The nanobody in this design covers a patch of a protostome sulfhydryl oxidase where helices meet a long loop at the end of the chain. The surface mixes charged side chains, aromatic and aliphatic groups, and exposed backbone.

The target sequence is: MFVGTIGITGCPLDKLSLGRATWSLLHTMAAYYPEKPTAQQQKEMAGFIKGLSTFYPCLPCAIDFRKNLVLNPPELGSRHELSGWLCLQHNLVNKKCHKPLFDCSRVLERWRYGWADGSCDLPGMD

The starting nanobody sequence is: QVQLQESGGGLVQPGGSLRLSCAASGRTDGIYGGSWFRQAPGKEREFVAVAYVEDGLTFYADSVQGRFTVSRDDAKNTVYLQMNSLKPEDTAVYYCAIRKLDYLGRRVAYWGQGTQVTVSS

The predicted pose of the binder on its target:
């Protein structure tokens, strides 16, 4: 069961909110993807990405994503490959939106471990 | 929750070496890394090094790169800092921070009491 809750008084997500949620899910899945995935795991991840490209409810977004998937097929051979690949895809969007590019060598810090300097840490409780 | 036992500090001459240890006990499930910070008098606490459990990843502050080595013994839940080629600038209180995921997956740090390292002639 997913542990997150959505408030009963909320409204439908707009494009920006849906996009942020979608990227957050994808990056987190990639950061926890196996380093040595089985052939079945690779097949299942490929299917998930294809399904996302088919059903994502922003039509111009989905068309652009499908185009990018053809030009740059997902790298499913390891956690580092998938995380890096996804980071590069996200940077294609960042560039179009005139946003700073993310340093993809730090993608596992951003989505799995937290920053090395401890800025993501909560204080421990007794 | 988590109890930390730091050791290994002391007084050493420039060019010398020390090895700090930080052993975690108690509720140790979910530990994913161990790190070291230091604070010199009149300065803010600064990051020194971190070792993560999976992937063998380590990171170092520029000021210690090549001289310090962080490592872990996962069976003992202990993180180490091997400090070589020590300089007077390394004089500080060194703090261990054990990084643990809680049951909601939040990243939590548990801090040691600190151990003094003094490098002087």
């Amino acid at each position: 069961m997913f542990v997150g809750t959505i408030g009963i008084t909320g409204c439908p997500l707009d494009k920006l909110s849906l996009g942020r949620a979608t990227w957050s899910l994808l990056h987190t899945m990639a950061a926890y993807y196996p380093e040595k995935p089985t052939a079945q795991q690779q097949k299942e991840m490929a299917g998930f990405i294809k399904g996302l490209s088919t059903f994502y409810p922003c039509l111009p977004c989905a068309i652009d994503f499908r185009k990018n998937l053809v030009l740059n097929p997902p790298e499913l051979g390891s956690r580092h490959e998938l995380s890096g690949w996804l980071c590069l895809q996200h940077n294609l969007v960042n560039k179009k939106c005139h946003k700073p590019l993310f340093d993809c060598s730090r993608v596992l810090e951003r989505w799995r471990y937290g920053w090395a300097d401890g800025s993501c840490d909560l204080p421990g409780m007794d | 929750q988590v109890q930390l036992q730091e050791s290994g500090g002391g007084l050493v001459q420039p060019g010398g070496s020390l090895r700090l240890s930080c052993a975690a006990s108690g509720r140790t499930d979910g530990i994913y890394g161990g790190s070291w910070f230091r604070q010199a008098p009149g300065k803010e606490r600064e990051f020194v090094a971190v070792a993560y459990v999976e992937d063998g990843l380590t990171f170092y502050a520029d000021s210690v790169q090549g001289r310090f080595t962080v490592s872990r013994d996962d069976a003992k839940n202990t993180v180490y800092l091997q400090m070589n080629s020590l300089k007077p600038e390394d004089t500080a209180v060194y703090y261990c921070a054990i990084r643990k995921l809680d049951y909601l997956g939040r990243r939590v740090a548990y801090w040691g009491q600190g151990t003094q390292v003094t490098v002087s002639s």

Every structure and every effect on binding described here is computed rather than measured. Residues are numbered sequentially along each chain, not by an antibody scheme. Each trial mutates the parent sequence, meaning the best nanobody so far.

Trial 1 combines Arg99Leu and Tyr110Phe in CDR3, and against the parent sequence the predicted outcome is a loss. The binder's Arg99 forms a salt bridge with target Asp121 and a hydrogen bond to the backbone of target Ala116. Leucine can do neither and only grazes the aspartate. The ring at binder position 110 still rests on target Gly124, so the missing arginine is the likelier cause.

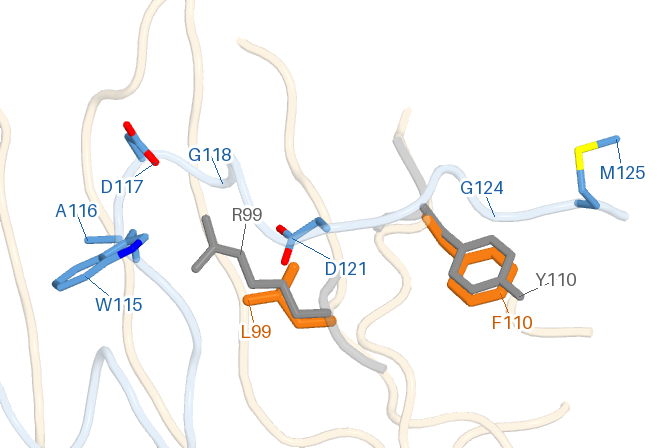
Arg99Leu and Tyr110Phe near target Ala116, Asp121 and Gly124, with old side chains gray, new ones orange and target residues blue. Throughout, dashed lines are the polar contacts of just the one model drawn; the description keeps to bonds found in a majority of the models.

In trial 2, Tyr52Phe in CDR2 is a predicted gain for binding. Either ring lies against target Tyr113, so the contacts do not explain the difference. Perhaps removing the hydroxyl spares the cost of burying a polar group with no partner on the target. Phe52 joins the parent sequence.

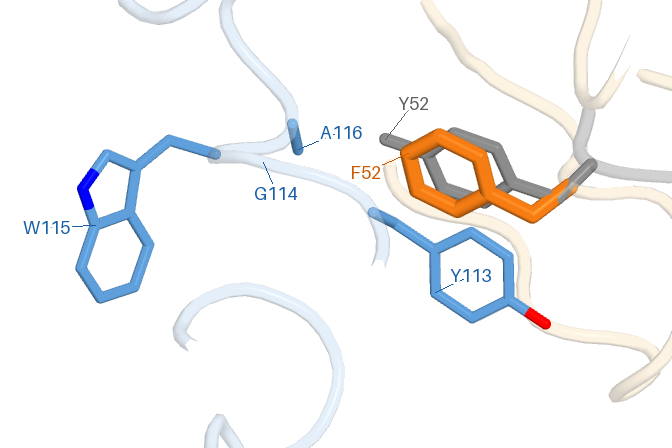
Tyr52Phe beside target residues Tyr113 to Ala116.

Following Tyr32Phe in CDR1 and Val108Ser in CDR3, the complex in trial 3 is modelled as about equally stable. The binder's Phe32 keeps the contact with target Tyr113, while its Ser108 only brushes target Leu122, where valine packed. A new hydrogen bond from binder Tyr110 to the backbone of target Met125 may help compensate. Neither mutation is kept.

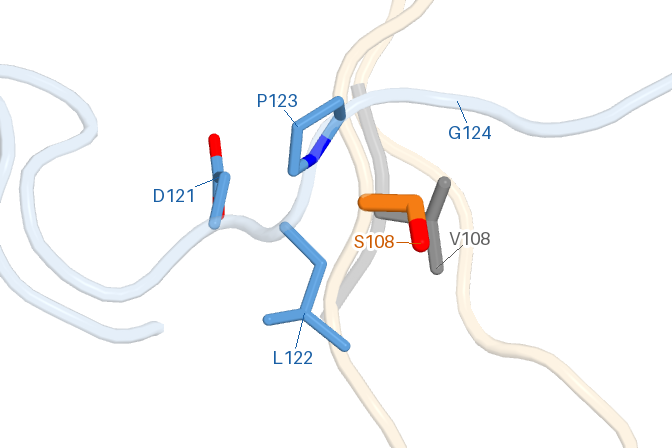
Val108Ser along target residues Asp121 to Gly124.

In the Phe59His, Arg106Thr and Arg107Leu variant of trial 4, the binder's predicted hold is far weaker. In the parent sequence, Phe59 lies against target Glu109 and Ala116, and Arg106 against target Leu122. The binder's Arg107 hydrogen-bonds to target Tyr32 and the backbone of target Arg112. The variant cannot be placed reliably on the target, and no single mutation can be blamed.

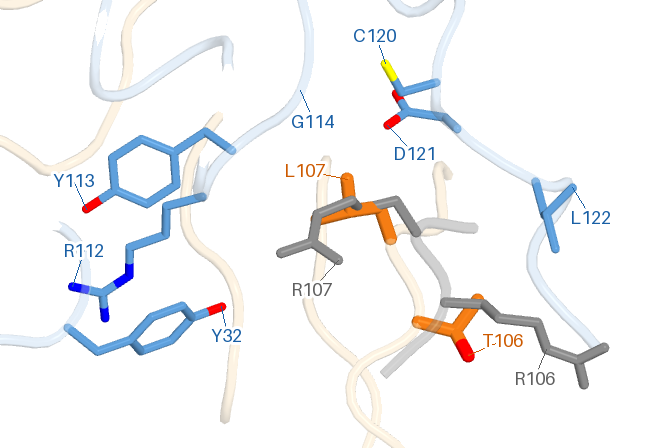
Arg107Leu and Arg106Thr with target Tyr32, Arg112 and Leu122.

For Phe52Tyr, Arg99Lys and Arg106Ser in trial 5, the computed outcome relative to the parent sequence is a loss. Lysine keeps the salt bridge to target Asp121 but loses arginine's hydrogen bonds to the target backbone at Trp115 and Ala116, suggesting that charge alone is insufficient. Serine scarcely reaches target Leu122, and binder Val50 leaves target Ala116. The trial also undoes the favorable Tyr52Phe, so the causes may be shared.

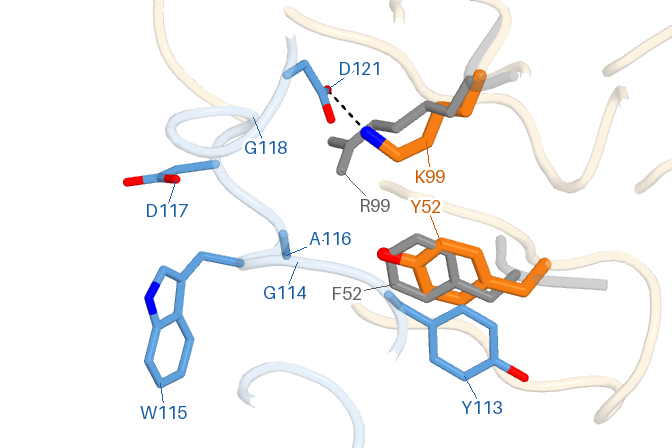
Arg99Lys and Phe52Tyr with target Tyr113, Trp115, Ala116 and Asp121.

Trial 6 pairs Gly34Ser with Arg107Ile, a predicted gain for binding. Binder position 34 makes no lasting target contact before or after. Isoleucine gives up arginine's side-chain hydrogen bonds, rests on target Asp121 and keeps the main-chain bond to target Leu122. Meanwhile, binder Tyr32 gains a hydrogen bond to the target backbone at Tyr113, and binder Arg99 gains bonds there and at target Gly114. The benefit may therefore come through neighbors. Both mutations are carried forward.

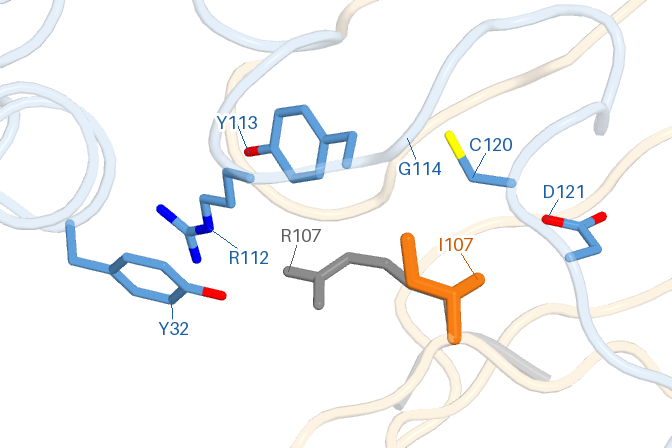
Arg107Ile among target Tyr32, Arg112 and Asp121.

After Ile107Arg alone in trial 7, the complex is predicted to be less stable. Arginine recovers its bonds to target Tyr32 and Arg112, but the bonds just gained by binder Tyr32 and Arg99 disappear. In this background isoleucine is preferred, possibly because it lets those neighbors settle against the target backbone, and it stays.

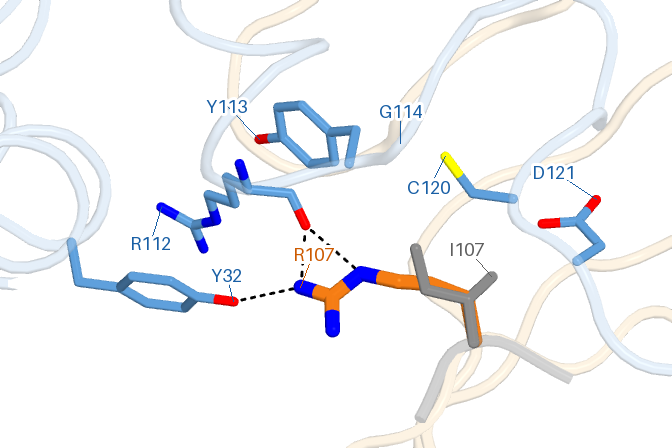
Ile107Arg with target Tyr32, Arg112, Tyr113 and Gly114.

With Asp29Phe, Tyr32Leu and Ile107Arg in trial 8, the binder's modelled hold is stronger. Its Leu32 packs against target Tyr113 without tyrosine's hydrogen bond, and its Phe29 has no steady target partner. Binder Arg107 again bonds to target Tyr32 and Arg112, this time without costing binder Arg99 its backbone bonds, and binder Asp55 gains contact with target Leu108. Since Ile107Arg alone is unfavorable, one or both CDR1 mutations presumably accommodate or outweigh it. All three enter the parent sequence.

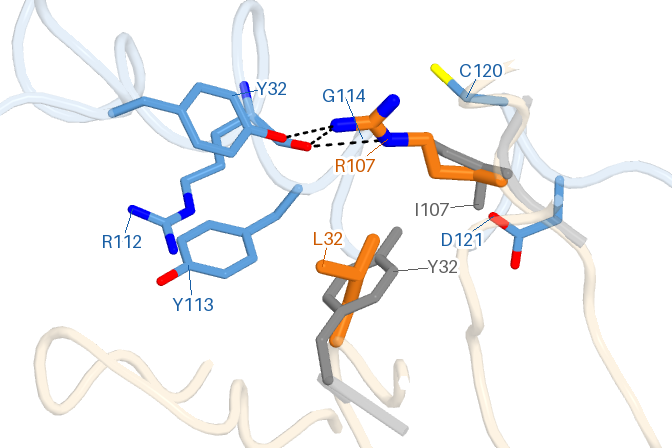
Ile107Arg and Tyr32Leu near the target's Tyr32, Arg112 and Tyr113.

Trial 9 introduces Phe52Leu and Phe59Leu, and the predicted result against the parent sequence is a loss. The leucines touch the same target residues as the rings did. However, binder Leu32 and Glu54 lose their contacts with target Tyr113, and binder Asp55 leaves target Leu108. Broad aromatic faces may support this region better than smaller, branched side chains.

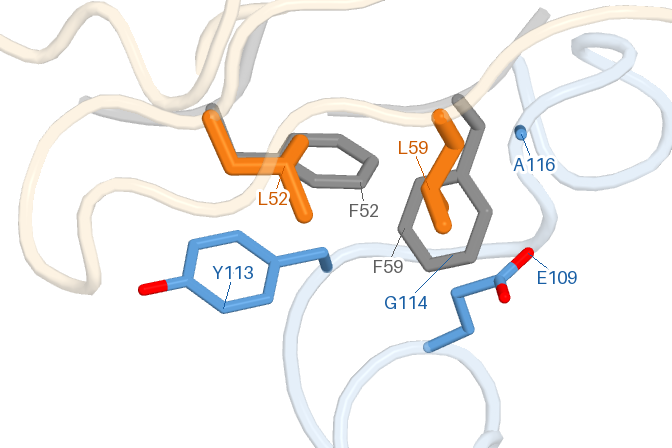
Phe59Leu and Phe52Leu against target Glu109, Tyr113 and Ala116.

In trial 10, Glu54Arg with Val108Leu is computed to be roughly binding-neutral. The binder's Glu54 forms salt bridges with target Arg79 and Arg112 and a backbone hydrogen bond with target Tyr113. Arginine loses these and brings like charges together. Leucine keeps valine's contact with target Leu122, while binder Tyr110 gains packing and a hydrogen bond at target Met125, which may offset the cost. The parent sequence stands.

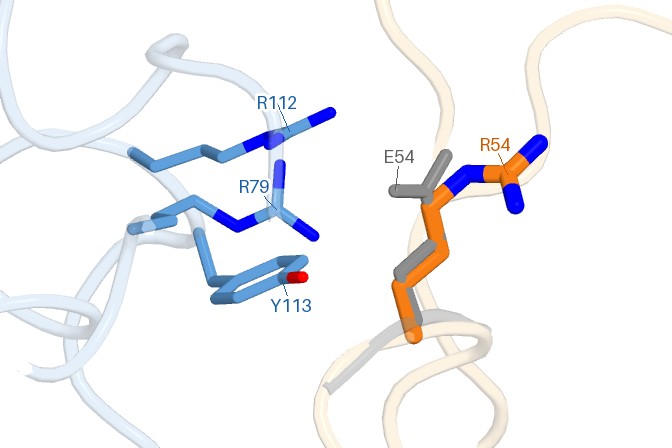
Glu54Arg facing target Arg79, Arg112 and Tyr113.

Following Glu54Leu, Phe59Lys and Leu101Phe in trial 11, the modelled complex is far less stable. The binder's Leu54 trades salt bridges for packing on target Arg112 and Tyr113, its Lys59 pairs with target Glu109, and its Phe101 only skims target Tyr32. Binder Leu32 and Asp55 both stop packing against target Tyr113. The new salt bridge apparently cannot make up for the combined disruption.

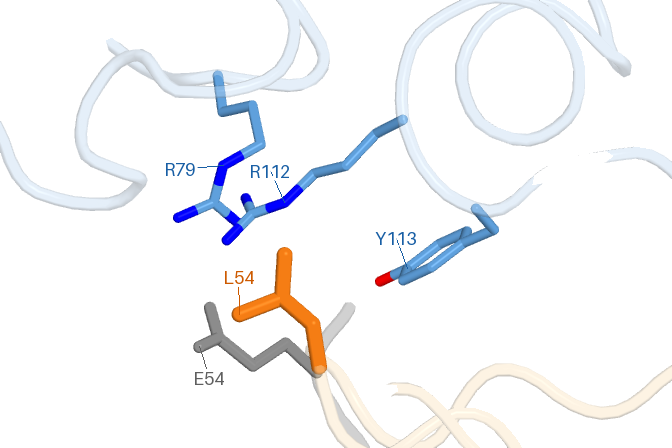
Glu54Leu beside target Arg79, Arg112 and Tyr113.

In trial 12, the Arg107Trp and Val108Leu variant has a much weaker predicted hold. No dependable bound arrangement emerges. Val108Leu was part of a neutral pair earlier, so suspicion falls on tryptophan, whose rigid bulk may not fit where arginine reaches target Tyr32 and Arg112.

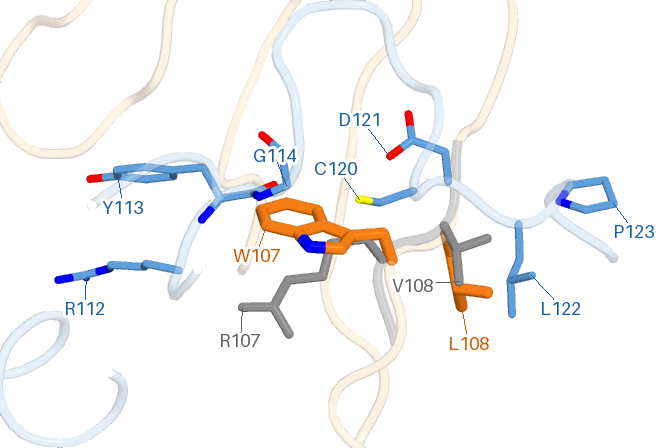
Arg107Trp and Val108Leu laid onto the parent sequence's pose, near target Arg112, Asp121 and Leu122.

For Phe52Ser in trial 13, the expected outcome compared with the parent sequence is a large loss. Small, polar serine cannot supply the ring's broad contact with target Tyr113, and the binder's placement becomes uncertain. As the only mutation, it points to binder position 52 as an anchor.

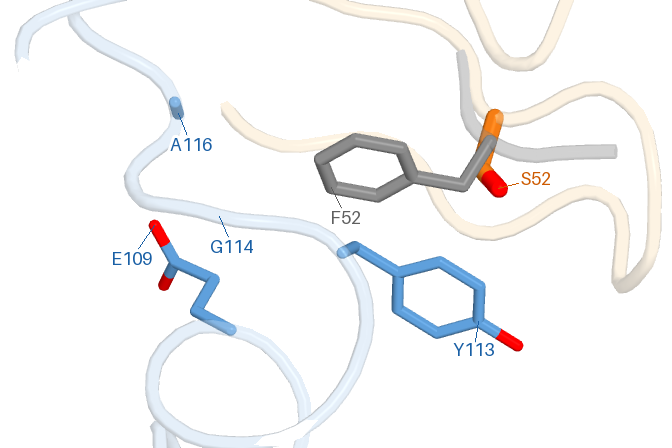
Phe52Ser with target Glu109, Tyr113 and Ala116.

Trial 14 combines Leu32Phe, Arg107Leu and Ala109Leu, a large predicted loss for binding. The variant has no trustworthy pose to inspect. Leucine cannot make the side-chain hydrogen bonds of binder Arg107, though isoleucine did well without them. Added bulk at binder Ala109 might also obstruct its main-chain pairing with target Leu122 and Gly124, but these effects cannot be separated.

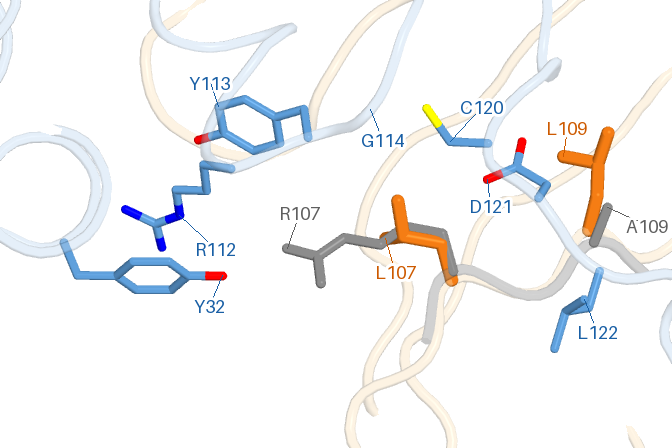
Arg107Leu and Ala109Leu near target Tyr32, Asp121 and Leu122.

After Phe52Trp in trial 15, the complex is computed to be much less stable. Tryptophan still meets target Tyr113, but binder Leu57 loses that contact, and binder Arg99 loses its bonds to the target backbone at Tyr113 and Gly114. The larger ring seems to displace its neighbors, so size matters as well as aromatic character.

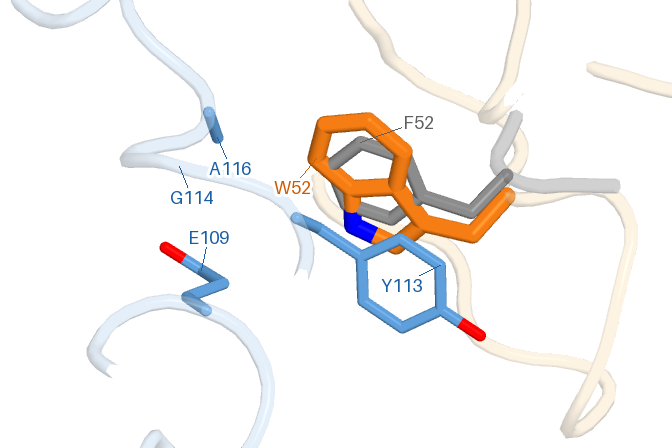
Phe52Trp beside target Tyr113 and Gly114.

With Arg99Asn and Tyr110Thr in trial 16, the binder's predicted grip is far weaker. In the parent sequence, Arg99 bonds to the target backbone from Tyr113 through Ala116 and pairs with target Asp121, while Tyr110 covers target Gly124. The variant's position is unresolved, but short, neutral asparagine is unlikely to sustain that network, and losing the ring may add to the cost.

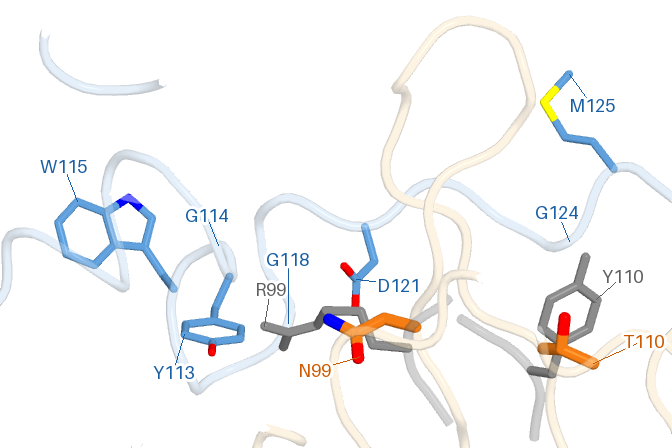
Arg99Asn and Tyr110Thr with target Tyr113, Trp115, Asp121 and Gly124.

The best design overall comes from trial 8 and carries Asp29Phe, Tyr32Leu, Gly34Ser and Tyr52Phe. It is predicted to bind far better than the starting nanobody, with moderate confidence in the modelled interface.

Its sequence is: QVQLQESGGGLVQPGGSLRLSCAASGRTFGILGSSWFRQAPGKEREFVAVAFVEDGLTFYADSVQGRFTVSRDDAKNTVYLQMNSLKPEDTAVYYCAIRKLDYLGRRVAYWGQGTQVTVSS

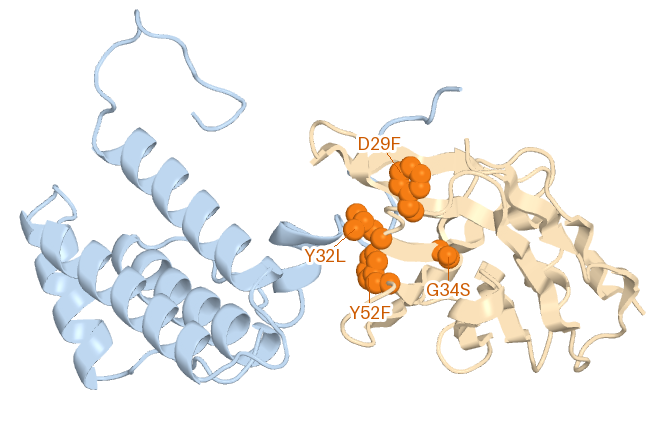
The whole final complex, with the target pale blue, the binder pale orange and the side chains that differ from the start as orange spheres.

The predictions favor a binder that surrounds target Tyr113 with closely fitting nonpolar side chains and hydrogen-bonds to the loop beyond it. Binder position 52 does best with phenylalanine: tyrosine is worse, and serine and tryptophan are far worse. At binder position 99, arginine appears to offer both the charge for target Asp121 and the donors for the nearby backbone. Binder Phe59 and Ala109 also look worth keeping, although they, like Arg99, were changed only alongside other residues.

Binder position 107 depends on context, with isoleucine preferred in one CDR1 background and arginine doing well alongside binder Phe29 and Leu32. Binder position 108 seems more forgiving. The predictions argue against shortening the binder's Arg99, replacing its CDR2 phenylalanines, or placing leucine or tryptophan at its position 107.